Swapping side chains in a nanobody against a BLUF domain protein

The target is a BLUF domain protein from Alphaproteobacteria.

Target sequence: MHRFVYVSTAKQDLTAQQIADIAGACHRNNRRAGLTGMLVAHQGRFLHILEGDEAAIRRRAEKIQHDPRHGDFKVLQAREIQMRAFLDWVFVHETPAALPLFGGVKVQPLRALLPINSPLRGRDLTVRHLVRDFLASFKQLLAA

Starting nanobody, numbered sequentially along its chain: EVQLVESGGGLVQAGGSLRLSCVASGIIISTHLMAWYRQPPGNERDWVATIYLDDIFYADSVKGRFTVSRDNAKNTLYLQMNSLEPEDTATYYCWDFRKAIWGQGTLVTVSS

Co-folded model of the target and the binder:
Amino acid sequence: MHRFVYVSTAKQDLTAQQIADIAGACHRNNRRAGLTGMLVAHQGRFLHILEGDEAAIRRRAEKIQHDPRHGDFKVLQAREIQMRAFLDWVFVHETPAALPLFGGVKVQPLRALLPINSPLRGRDLTVRHLVRDFLASFKQLLAA
Amino acid sequence: EVQLVESGGGLVQAGGSLRLSCVASGIIISTHLMAWYRQPPGNERDWVATIYLDDIFYADSVKGRFTVSRDNAKNTLYLQMNSLEPEDTATYYCWDFRKAIWGQGTLVTVSS
């Protein structure tokens, strides 16, 4: 069992439809491959956590790395794990109600991720710290 | 103001060794996820290694040859590169995850 964690930046401002398309494609592809985790999208930046079979993750990482909708791709973790931190794949966005998402995609608002003890950060301590650091990299997110 | 300054690059023969430094100011590197990247001439930046707390991860292409370490008293990240090959020729950058900043880079040229 493996975990792969990366961050990236959208190459341009994304519309609500484009964000929904990304979430939908990730949902379908990750479900088909037996992958769980979380995708956080905020202010044109992405944090993606993928857990599952190593071969499936390597294949997804290759496709994701060459996706023209984002760049500045950076690996934060690439390791073997004994237990999943995430039982499902969840999409997190600032205002998910404003997105044209259809049923099947599990979605949460970004505010649900903000508490330091939020269960959405998963059970693995290192992953919880990566989420903390991602959120802290935004100048005004925690000040509101 | 946060700054990362890489140094230690240069010309080296295949099989040789170099140690790169990344001096940080405005952050405490021991509490940050830091990484080394390299950009070969005419190519995109490639991941080399990541260090966070006690965890260090390497790209397959450098495992066993490259070692990351840090000196907390000097607030400096190191990349020890051994058994260098011509394909290791690149500009090497350090990167900080939390601040989302890069250093200016240091050039490593490996000749046969």

All structures and binding effects here come from computation, not measurement.

Is the Y52S and R98L mutant predicted to bind worse than the starting nanobody, our first baseline? Yes, far worse. In CDR2, Y52 lies against target H129 and L130 and hydrogen-bonds to R132. In CDR3, R98 forms a salt bridge with target D133, though near the like-charged R132. Serine lacks tyrosine's reach and leucine lacks arginine's charge, but the mutant has no reliable modelled position, and either swap could be responsible.

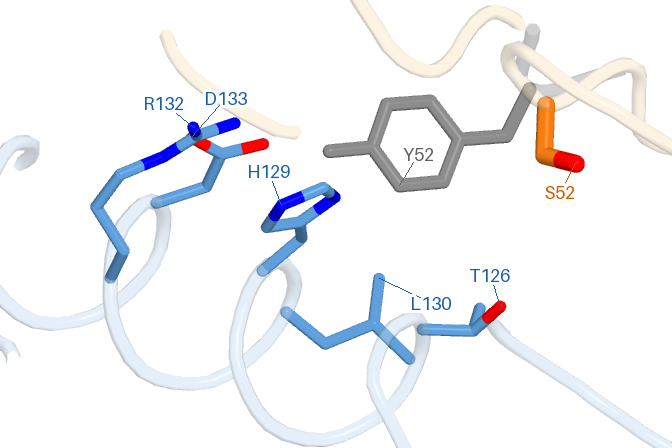
Y52S beside target H129, L130 and R132, with the old side chain gray, the new one orange and target residues blue. Dashes in these pictures mark polar contacts in a single prediction; the text follows the consensus of the predictions, so the two can differ.

What is the call on L33D with F97V: keep, cut or indifferent? Cut; predicted binding worsens sharply. Binder L33 touches target L76, while F97 in CDR3 nestles among target V7, L76, L130, D133 and F134. No convincing complex emerges after the swaps. Adding a charge and removing a ring probably both suit this largely hydrophobic patch poorly.

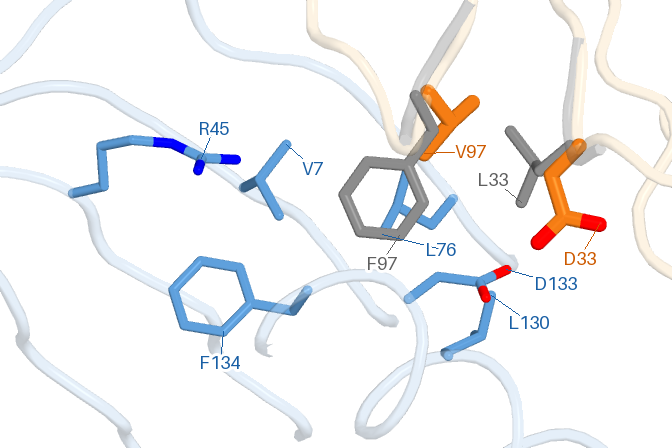
F97V and L33D near target V7, L76, L130 and F134.

Does L33Y with R98L strengthen predicted binding? No, it gets much weaker. The mutant cannot be placed with confidence. Tyrosine may be too bulky where leucine met target L76, and the salt bridge to target D133 is no longer possible, but this pairing cannot separate the two effects.

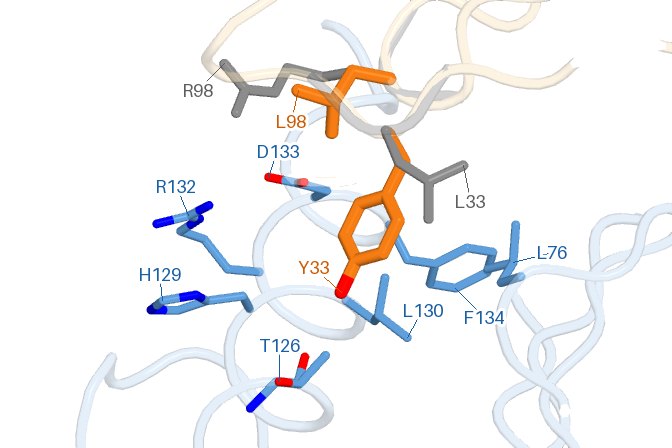
R98L and L33Y with target L76, R132 and D133.

Should F57T be considered a gain-of-binding mutant? Yes, it gains greatly in predicted binding and becomes the baseline. The CDR2 phenylalanine rested on target Q77 and R79; threonine instead touches target A78 and hydrogen-bonds to its backbone. Binder T50 gains contact with target L76, and binder D55 trades its salt bridge with target R79 for a hydrogen bond to Q77. A small hydroxyl-bearing side chain seems to fit this strand better than a ring.

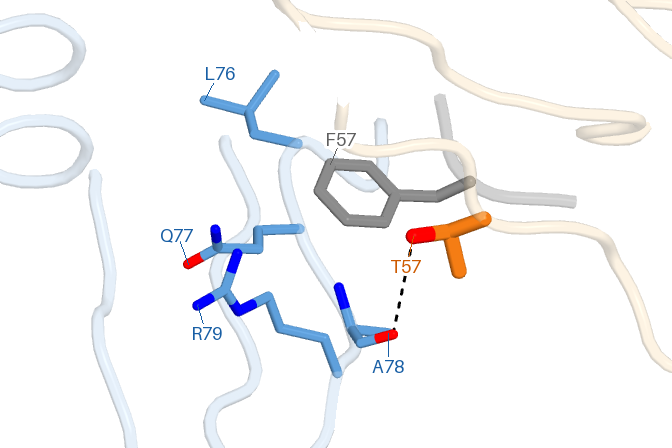
F57T alongside target Q77, A78 and R79.

Is the effect of W95V on predicted affinity enhancing, neutral or detrimental? Strongly detrimental. W95 in CDR3 lies across target K74 and L76. The mutant's placement is uncertain, but valine is probably too short to cover both as the broad indole does.

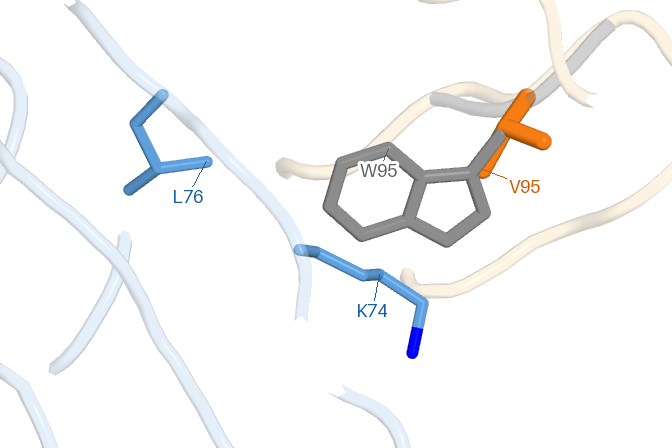
W95V with target K74 and L76.

Does L33I with T50S leave modelled binding intact? No, it badly impairs it. Both original residues touch target L76, and T50 in CDR2 also hydrogen-bonds to the backbone of target V75. Isoleucine moves a branch and serine drops a methyl, leaving no dependable bound arrangement. The fit around L76 may be exacting, although neither swap is tested alone.

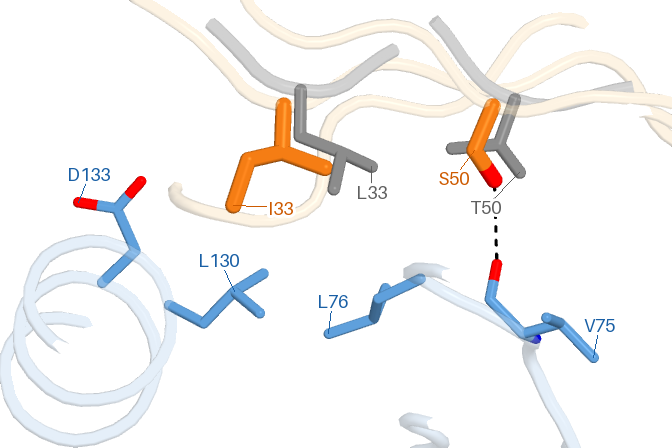
L33I and T50S near target V75 and L76.

Is F97I expected to bind worse than the baseline? Yes, much worse. Isoleucine keeps the hydrophobic character of the ring that sat among target V7, L76, L130 and F134, yet yields no trustworthy complex. Size and flat aromatic shape appear to matter too.

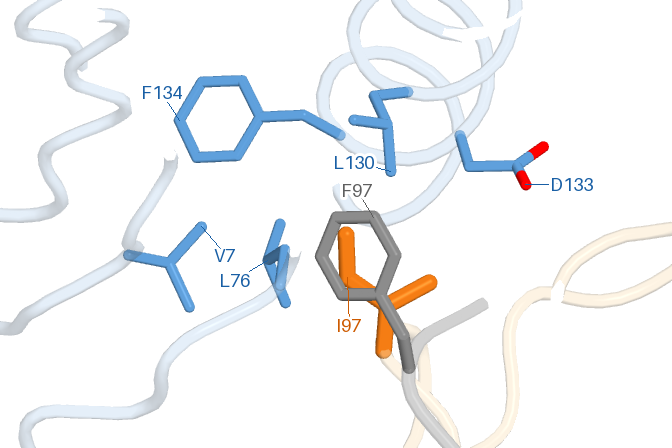
F97I among target V7, L76, L130 and F134.

Keep, cut or indifferent for L53Y with R98L? Keep; predicted binding improves, and both swaps join F57T in the baseline. L53 in CDR2 had no consistent contact, whereas Y53 leans on target H129 and hydrogen-bonds to R132. Binder L98 gives up the salt bridge but removes a positive charge near target R132, and settles against D133, A136 and S137. Binder Y52 also gains hydrogen bonds to target R132, D133 and the H129 backbone, losing its earlier bond to H129, while binder T57 loses its bond to target A78. Better coverage of the target helix may explain the gain, which belongs to the pair.

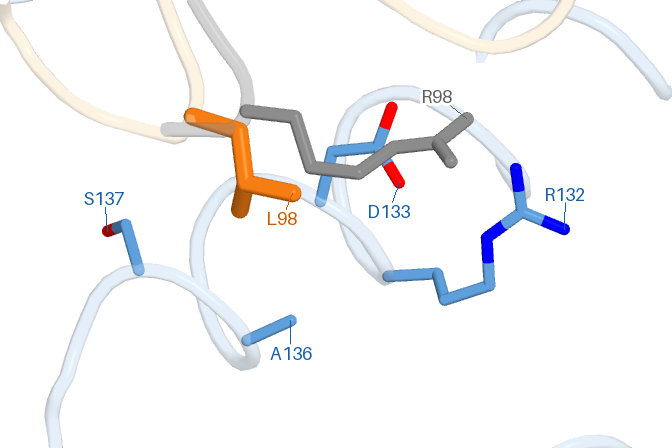
R98L beside target R132, D133, A136 and S137.

Does F97I strengthen binding in this new baseline? No, predicted binding again falls steeply. Binder F97 here touches target V7, L76, D133 and F134, and the isoleucine mutant has no clear placement. The same result in two backgrounds supports a need for the ring.

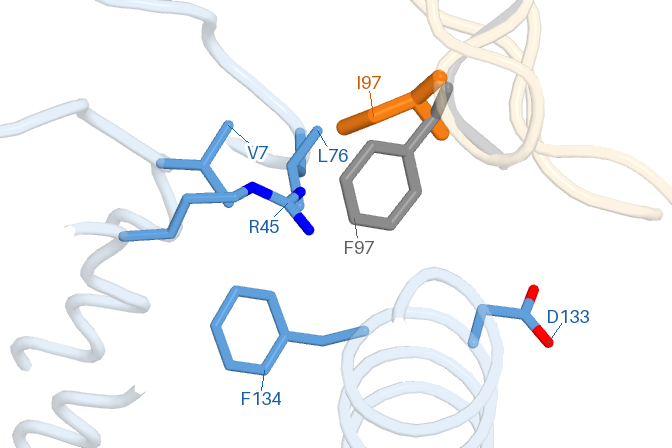
F97I with target V7, L76, D133 and F134.

Does Y52M with D55T count as a gain of binding? No, the predicted loss is large. Binder Y52 contacts target T126, H129 and L130 alongside its hydrogen bonds. D55, also in CDR2, bonds to target Q77 and once more pairs with R79. The new contacts are uncertain, but losing the aromatic hydroxyl, the negative charge or both plausibly undoes these polar links.

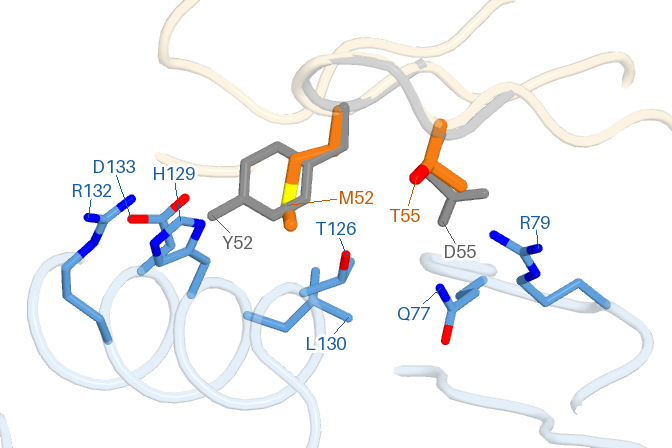
Y52M and D55T near target Q77, R79, H129 and R132.

How does L98F affect computed affinity: is it enhancing, neutral or detrimental? Detrimental, by a wide margin. Leucine touched target D133, A136 and S137, while phenylalanine keeps only A136, and binder Y53 stops resting on target H129. The larger, stiffer side chain seems to fit the helix surface less closely.

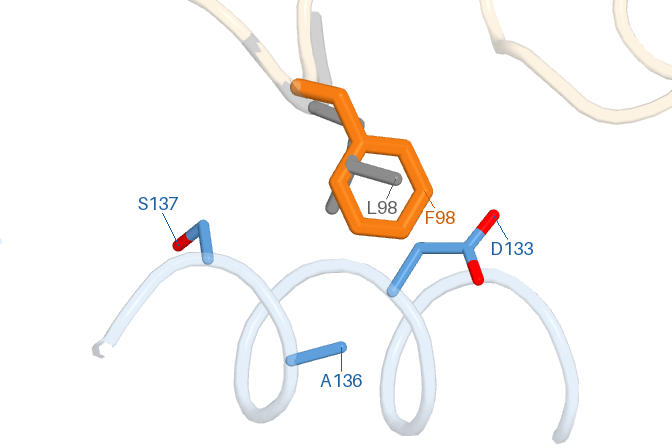
L98F beside target D133, A136 and S137.

Does D55M leave predicted binding intact? No, it severely impairs it. Methionine cannot reproduce aspartate's salt bridge with target R79 and is a poor hydrogen-bond partner for Q77. That may be why no credible complex appears.

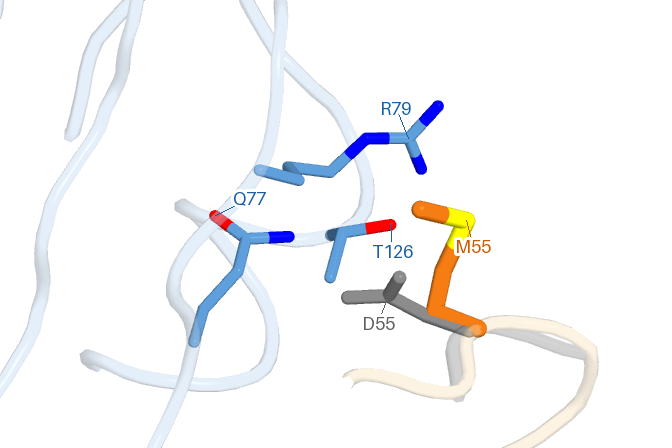
D55M with target Q77, R79 and T126.

Is D55N predicted to be worse at binding than the baseline? Yes, far worse. Asparagine is about aspartate's size and could still hydrogen-bond to target Q77, yet the mutant's position is unresolved. This suggests that negative charge near target R79 matters in this baseline, even though F57T earlier improved the design while losing that salt bridge.

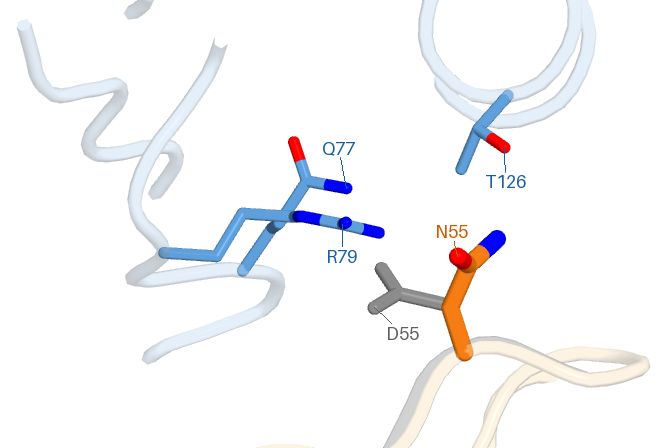
D55N with target Q77, R79 and T126.

What about D55N with F97M: keep, cut or indifferent? Cut; expected binding drops heavily. The swaps remove the charge facing target R79 and the ring against target V7, L76 and F134, and no reliable complex results. Since D55N alone is already damaging, this says little about methionine except that it offers no rescue.

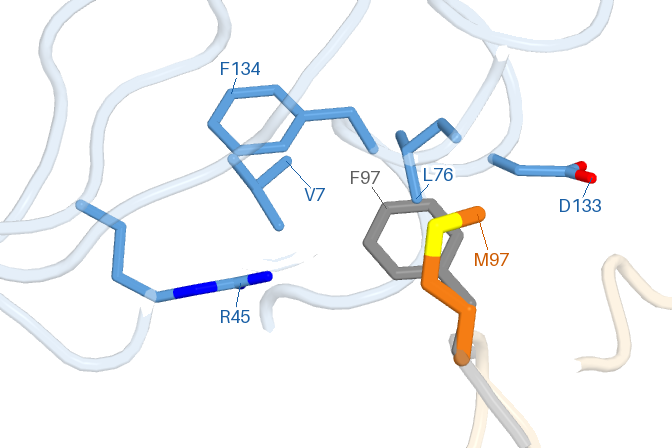
F97M among target V7, L76, D133 and F134.

Does T57S strengthen predicted binding? Yes, it does, and the swap enters the baseline. Threonine touched only target A78; serine touches Q77 too and restores the hydrogen bond to the A78 backbone. Framework W47 of the binder now reaches target A78, and binder D55 presses against target R79 and T126. Dropping a methyl while keeping the hydroxyl probably lets the surfaces draw closer.

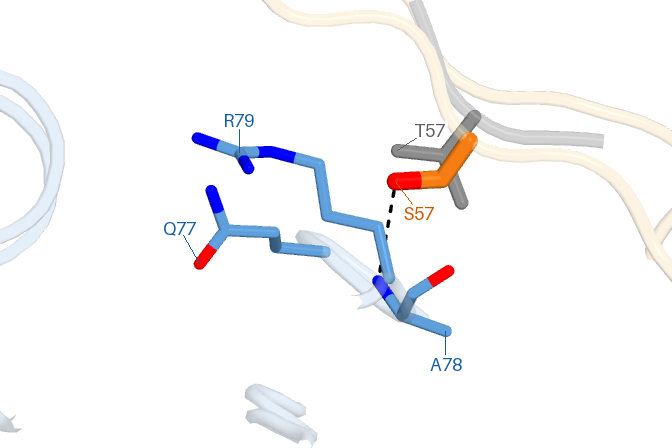
T57S alongside target Q77, A78 and R79.

Should F97R be considered a gain-of-binding mutant? No, it is predicted to lose a great deal of binding. Arginine replaces the ring lying against target V7, L76, D133 and F134, and the mutant cannot be confidently positioned. Despite the nearby D133, a flexible charged chain seems ill suited to this mostly nonpolar site.

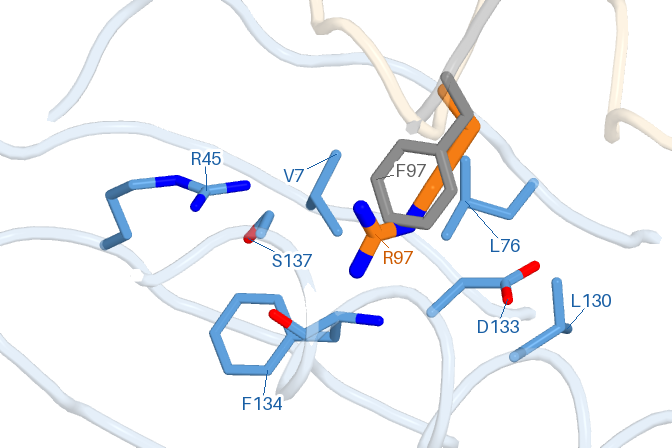
F97R among target V7, L76, D133 and F134.

The best design overall carries L53Y, F57S and R98L, and is predicted to bind far better than the starting nanobody.

Final sequence: EVQLVESGGGLVQAGGSLRLSCVASGIIISTHLMAWYRQPPGNERDWVATIYYDDISYADSVKGRFTVSRDNAKNTLYLQMNSLEPEDTATYYCWDFLKAIWGQGTLVTVSS

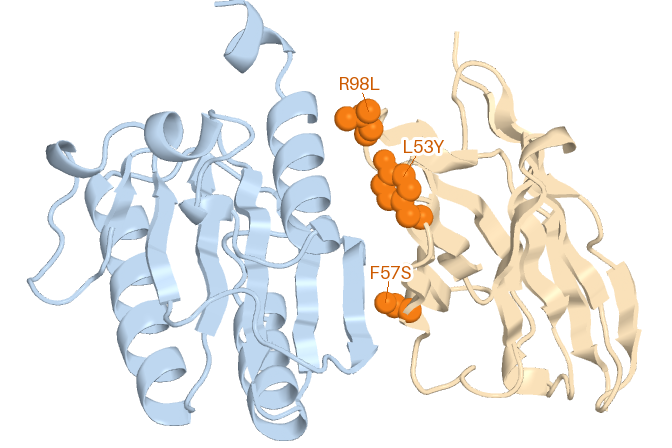
The whole final complex, with the target pale blue, the binder pale orange and side chains that differ from the start as orange spheres.

The predictions favor a binder that covers both the target's K74 to R79 strand and its helical surface from T126 to S137. Around target L76, they favor the binder's aromatic W95 and F97, supported by L33 and T50. Along the strand, they prefer a small hydroxyl side chain at binder position 57 and a negative charge at 55. Against the helix, they favor tyrosines at 52 and 53 with leucine at 98, though the evidence for each tyrosine comes from paired swaps. The binder's framework Y37, W47, D60 and W102 also make contacts but remain untested. By these predictions, the changes to avoid are shrinking W95, replacing F97 with a branched or charged side chain, neutralizing D55, and placing phenylalanine at 57 or 98.